Student: A lone aspartate stands out among the many tyrosines at this site on a serine/threonine protein kinase from Frankiaceae.

The target is: MAAPAPAPTSAAAPAAKPNPYTATQVCGSGYSQIDRHSLGSAMIYLLYDGSRNCVVTLKSGSGVGVAQAMGAWVQVEGSSTRQSDTGSFQYYAGPVYVTAPGKCVKWGGSHAGSTWTSGWEHCG

The starting nanobody is: EVQLVESGGGLVQAGESLRLSCAASGSISSLNNMGWYRQPPGKQREGVAAILEGTIIQYAESVKGRFAISKANAKNTVYLQMNSLRPEDTAVYYCKVVDSGEVYWGQGTQVTVSS

How do they meet?

Tutor: Every structure and outcome here is computed, and none has been checked by experiment. Numbering runs sequentially along each chain, without an antibody scheme. That aspartate, target Asp85, forms salt bridges with binder Arg45 and Lys96. The binder's CDR2 loop rests on target Tyr21 and Tyr92, its CDR3 reaches target Arg52 and Tyr97, and its framework pairs with the backbone of target Ser88. This nanobody is our first template, the best design so far, on which replacements are made.

Student: What does p.Gln58Phe/p.Val98Ile do? In CDR2, Gln58 touches target Tyr21 and hydrogen-bonds to Tyr92, while CDR3's Val98 lies against target Pro95 and Tyr97.

Tutor: The modelled interaction gets much weaker, with no reliable binding arrangement. A lost hydrogen bond or crowding could be responsible, but neither replacement is isolated.

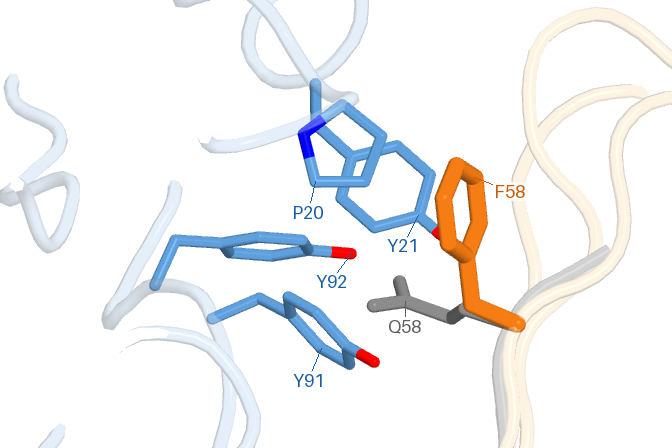
Here p.Gln58Phe is overlaid on the template's pose, old side chain gray and new one orange, with target Tyr21, Tyr91 and Tyr92 in blue. Throughout, dashed lines are the polar contacts of just the one model drawn; a bond that most other predictions lack is treated as absent in the text.

Student: And p.Asn33Val/p.Lys96Leu? Asn33 in CDR1 hydrogen-bonds to the backbone of target Val26. Lys96 in CDR3 engages target Asp85 and the Gly94 backbone.

Tutor: This is expected to hurt badly, and the candidate's placement becomes uncertain. Hydrocarbon side chains cannot make those polar bonds, which probably explains it.

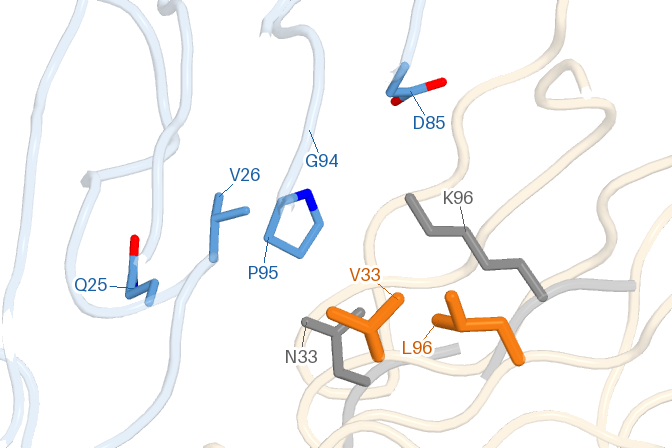
The pair p.Asn33Val/p.Lys96Leu appears with target Val26, Asp85 and Gly94.

Student: What about p.Asn33Ser alone, at that same bond to target Val26?

Tutor: It is predicted to be strongly deleterious, leaving no dependable complex. Serine is polar but shorter, so it may fail to reach the backbone.

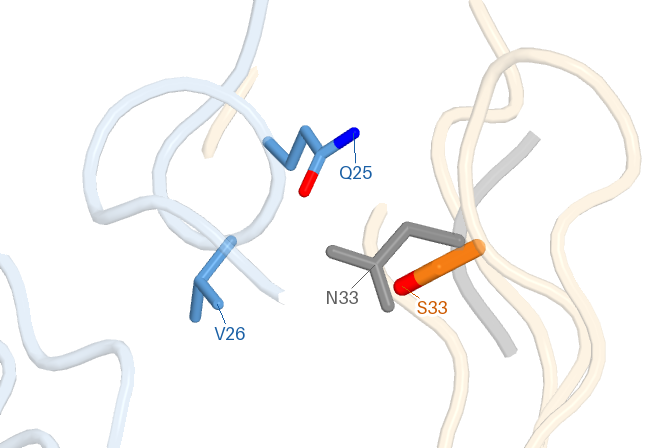
An overlay on the template's pose shows p.Asn33Ser by target Gln25 and Val26.

Student: How does p.Leu52Gly/p.Val103Ser fare? CDR2's Leu52 nestles against target Tyr21 and Tyr92, and CDR3's Val103 against target Tyr97.

Tutor: Modelled binding weakens sharply, and no clear pose emerges. Both replacements remove nonpolar surface from aromatic partners, so either could contribute.

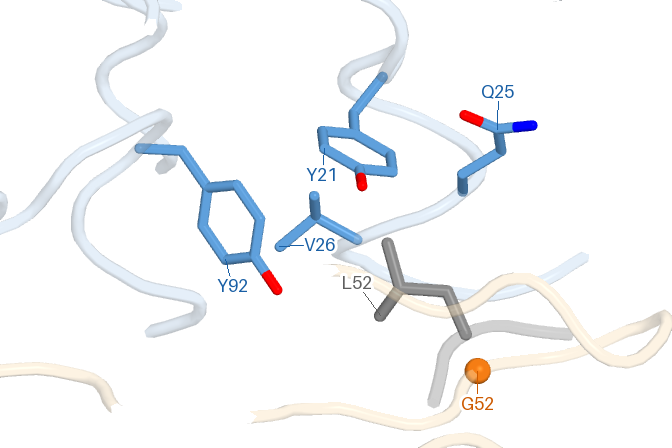
The overlay places p.Leu52Gly among target Tyr21, Val26 and Tyr92.

Student: Consider p.Ile57Val/p.Gly101Thr. Ile57 in CDR2 grazes target Tyr21, and the backbone of CDR3's Gly101 hydrogen-bonds to target Arg52.

Tutor: A large loss is predicted, without a trustworthy structure. Threonine might distort a turn that needs glycine, though this pair alone cannot show that.

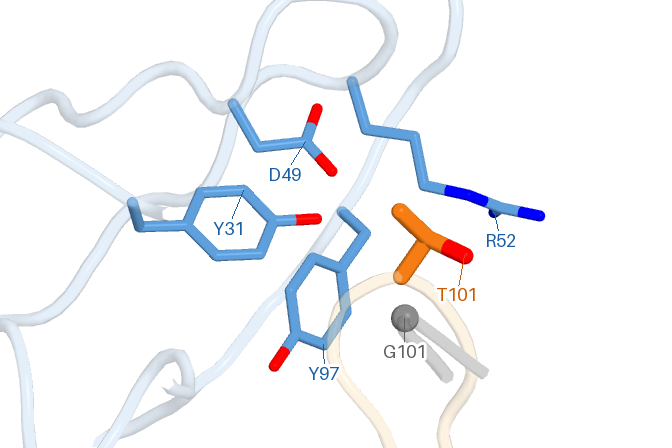
Target Tyr31, Arg52 and Tyr97 accompany the overlaid p.Gly101Thr.

Student: And p.Ile57Val by itself, at that glancing contact with target Tyr21?

Tutor: The modelled interaction gets stronger, and this candidate becomes the template. Val57 still only brushes the tyrosine, while binder Glu102 gains packing against target Arg52. The contacts do not readily explain the gain, but the result points to Thr101 as the previous candidate's problem.

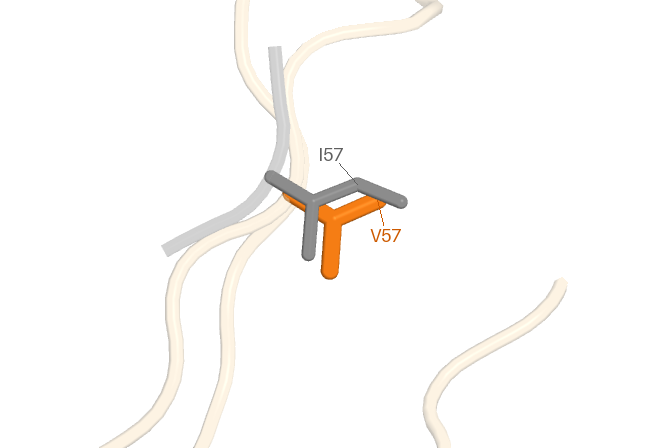
This view shows p.Ile57Val, with no target residue near enough to draw.

Student: What happens with p.Leu52Tyr, where leucine meets target Tyr21 and Tyr92?

Tutor: It is expected to hurt greatly. The binder finds no convincing position, perhaps because the larger, rigid ring does not fit leucine's space.

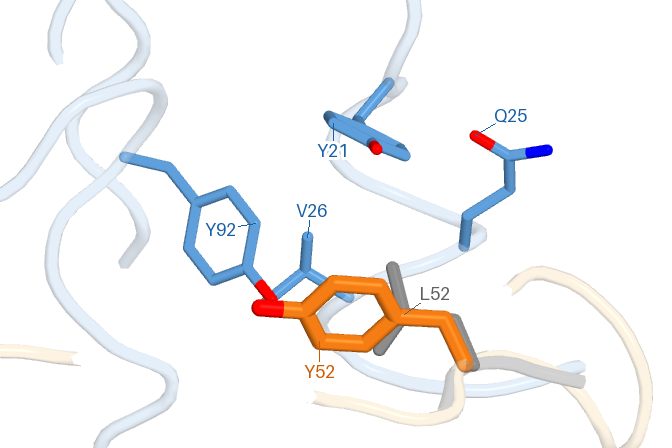
Overlaid p.Leu52Tyr is drawn with target Tyr21, Gln25, Val26 and Tyr92.

Student: What of p.Ile56Thr/p.Ser100Val? CDR2's Ile56 skims target Tyr21 and Gln25, and CDR3's Ser100 bonds through its backbone to target Arg52.

Tutor: The pair is predicted to be highly deleterious, with unresolved contacts. A branched valine could shift the loop's backbone, but the threonine may matter too.

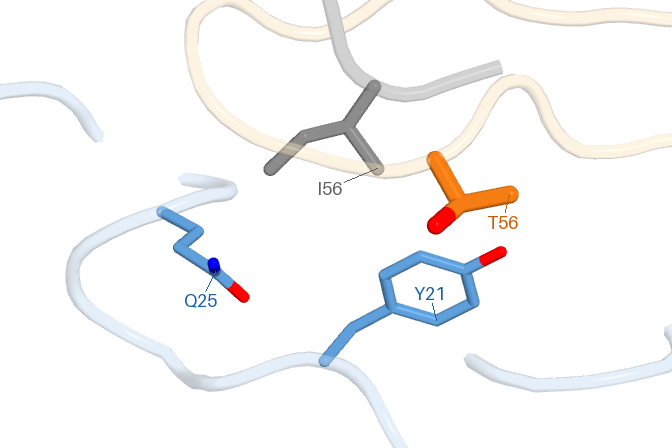
The overlay shows p.Ile56Thr with target Tyr21 and Gln25.

Student: And p.Leu52Gln/p.Tyr59Phe? Leu52 sits on the same two target tyrosines, while Tyr59, also in CDR2, lightly contacts target Gln90.

Tutor: The modelled interaction gets far weaker and loses its defined pose. A polar amide plausibly suits that aromatic patch poorly, although its effect is not separated from that of Phe59.

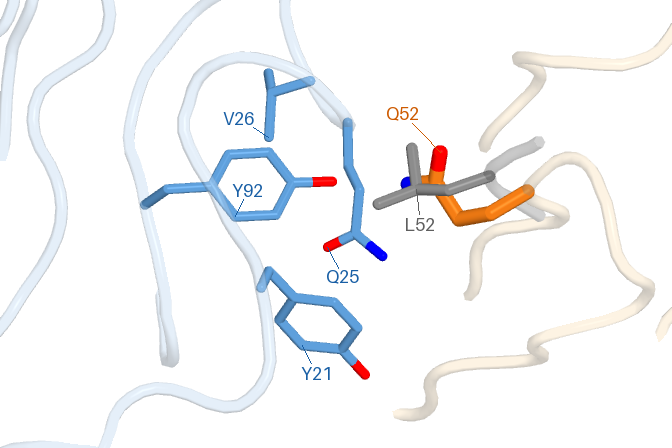
Target Tyr21, Val26 and Tyr92 are shown around overlaid p.Leu52Gln.

Student: How about p.Gln58Pro/p.Ser100Pro? Gln58 has its contacts with target Tyr21 and Tyr92, and Ser100 its backbone bond to target Arg52.

Tutor: This is expected to help greatly, and both prolines join Val57 in the template. Pro58 rests on target Tyr91 and Pro100 on target Gly28. Binder Leu52 gains contact with target Gln25 and Val26, and binder Gln44 with target Ser88. Binder Glu61 loses a backbone bond to target Gln90, and Glu102 its packing against target Arg52. The prolines may stiffen the loops in a shape that fits, but neither can be credited alone.

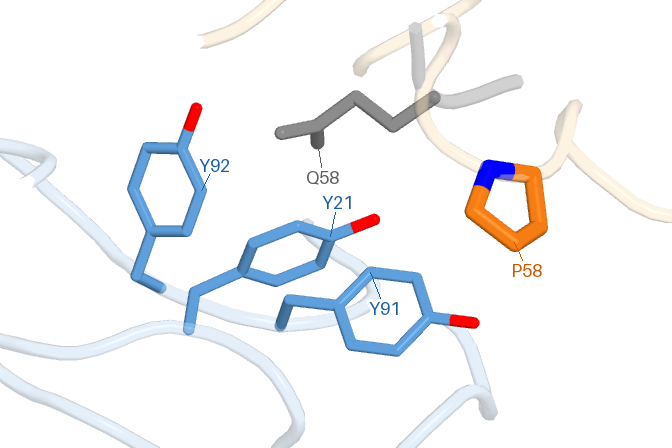
The replacement p.Gln58Pro appears with target Tyr21, Tyr91 and Tyr92.

Student: What follows from p.Val57Thr/p.Glu102Gln? Val57 now leans on target Tyr21 and Tyr91, and CDR3's Glu102 forms a salt bridge with target Arg52.

Tutor: The modelled interaction gets weaker. Thr57 keeps only target Tyr21, and Gln102 just grazes target Arg52 and Tyr97. Binder Asn33 and Glu53 lose hydrogen bonds to target Val26 and Gln25, and binder Leu52 leaves target Tyr92. Lost charge and added polarity beside the rings could both contribute.

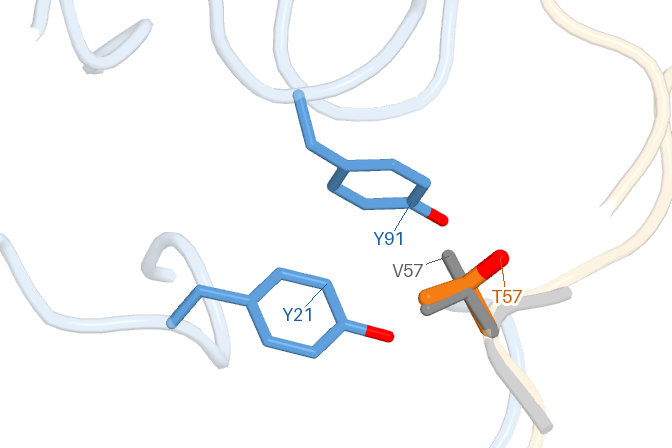
Target Tyr21 and Tyr91 are drawn with p.Val57Thr.

Student: And p.Ile56Phe/p.Gly101Asp? Ile56 now has no consistent partner, while Gly101's backbone bonds to target Arg52 and Tyr97.

Tutor: Predicted binding falls steeply, with no settled arrangement. As with threonine, a side chain at binder position 101 may disrupt the turn, though Phe56 is not cleared.

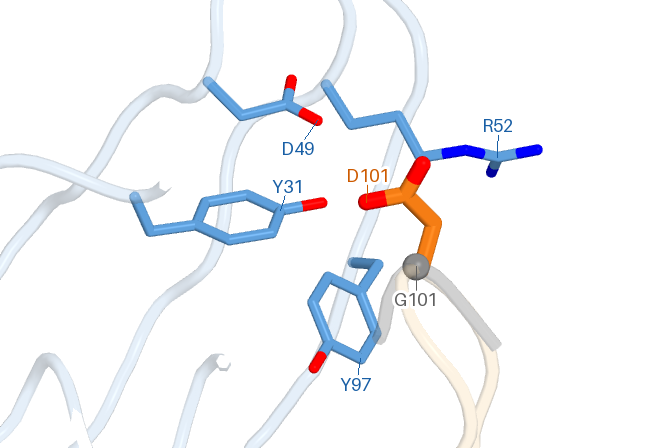
The overlay sets p.Gly101Asp beside target Asp49, Arg52 and Tyr97.

Student: What does p.Lys96Ser do, given lysine's bonds to target Asp85 and Gly94?

Tutor: It is predicted to be severely deleterious, and the binder cannot be reliably placed. Serine lacks both charge and reach, suggesting that the lysine is an anchor.

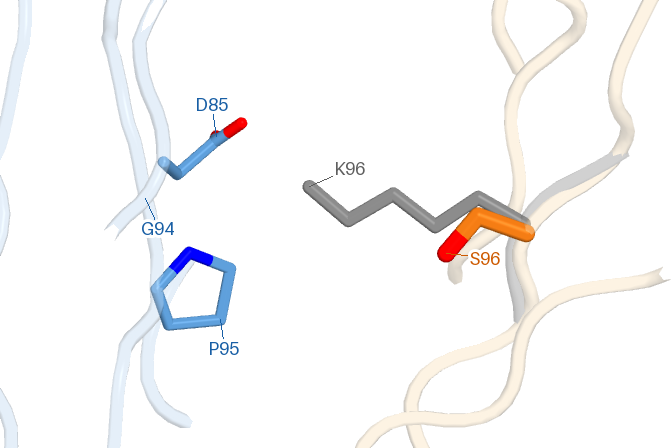
Overlaid p.Lys96Ser is shown with target Asp85, Gly94 and Pro95.

Student: And p.Val103Asn, where valine now covers target Pro95 and Tyr97?

Tutor: That is expected to hurt a great deal. No credible pose remains, probably because an amide is a poor partner for those rings.

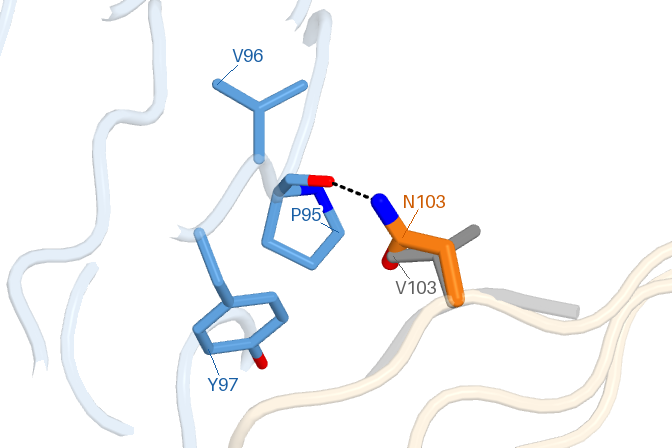
This view shows p.Val103Asn with target Pro95, Val96 and Tyr97.

Student: What about p.Leu52Gly alone, with leucine touching target Tyr21, Gln25, Val26 and Tyr92?

Tutor: The modelled interaction gets much weaker and its geometry uncertain. Glycine presumably leaves a hole in that patch.

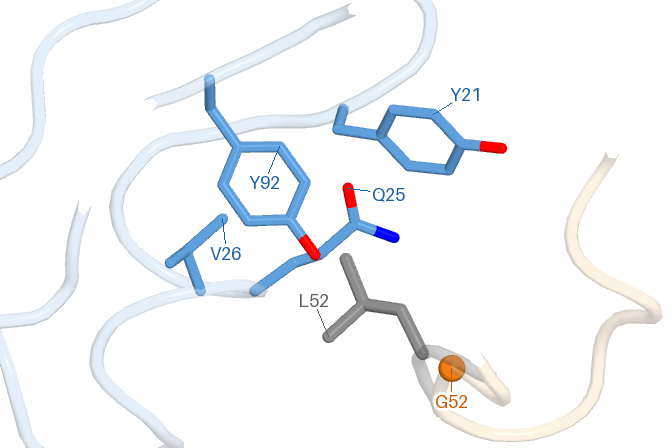
The overlay displays p.Leu52Gly with target Tyr21, Gln25, Val26 and Tyr92.

Student: How does p.Leu52Tyr/p.Val57Ala fare? Leu52 occupies that patch, and Val57 contacts target Tyr21 and Tyr91.

Tutor: It is predicted to be strongly deleterious, again without a clear pose. Tyrosine alone hurts the earlier template, and trimming binder position 57 apparently does not make room for it.

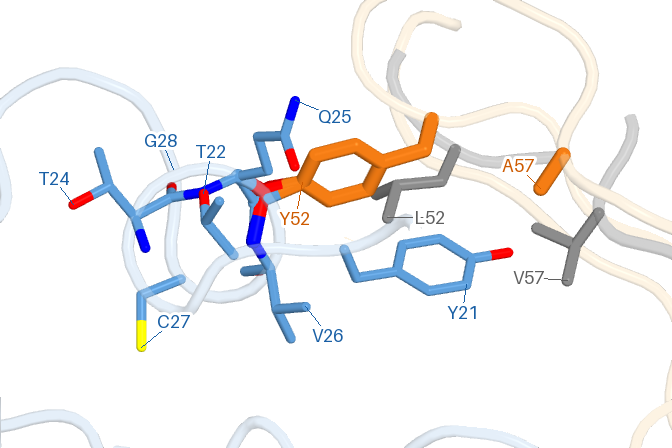
The pair p.Leu52Tyr/p.Val57Ala appears with target Tyr21, Gln25 and Val26.

Student: And p.Pro100Tyr, where proline lies against target Gly28?

Tutor: Modelled binding weakens greatly. Tyr100 finds no lasting contact, binder Asn33 and Gly101 lose their bonds to target Val26 and Tyr97, and binder Gln44 leaves target Ser88. Proline's compact ring probably holds CDR3 in a shape that tyrosine cannot.

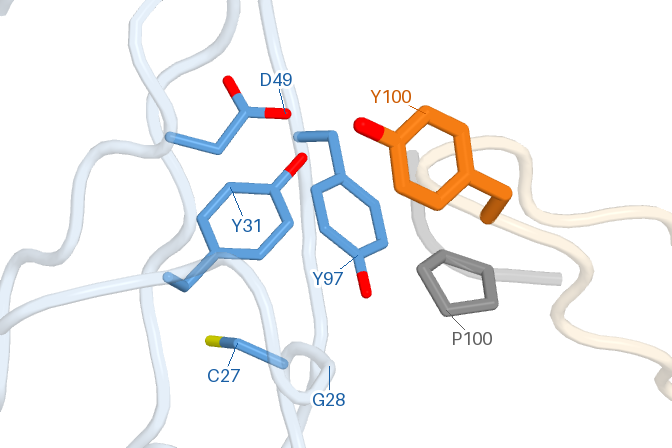
Target Gly28, Tyr31 and Tyr97 are drawn with p.Pro100Tyr.

Student: Which design comes out best?

Tutor: The one carrying p.Ile57Val/p.Gln58Pro/p.Ser100Pro, whose modelled interaction is far stronger than the starting nanobody's and whose interface is confidently predicted.

Its sequence is: EVQLVESGGGLVQAGESLRLSCAASGSISSLNNMGWYRQPPGKQREGVAAILEGTIVPYAESVKGRFAISKANAKNTVYLQMNSLRPEDTAVYYCKVVDPGEVYWGQGTQVTVSS

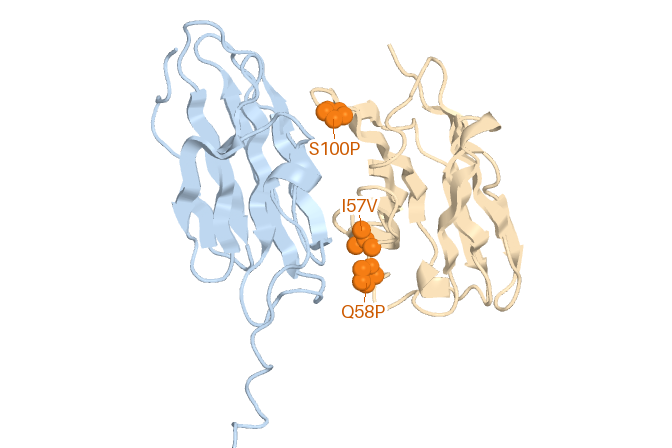
The whole final complex shows the target in pale blue and the binder in pale orange, with side chains that differ from the start as orange spheres.

Student: So what does this target want from a binder?

Tutor: The predictions favor medium-sized aliphatic side chains against its rings: Leu52 on target Tyr21 and Tyr92, and Val103 on target Pro95 and Tyr97. They favor polar groups with enough reach, namely Lys96 for target Asp85 and Asn33 for the backbone of target Val26, along with valine at binder position 57 and proline at 100. Binder Pro58, Gly101 and Glu102 also look suitable, though that evidence comes from paired replacements. They disfavor shortening the polar anchors, making the nonpolar contacts polar, removing the side chain at position 52, or putting a bulky tyrosine at 52 or 100.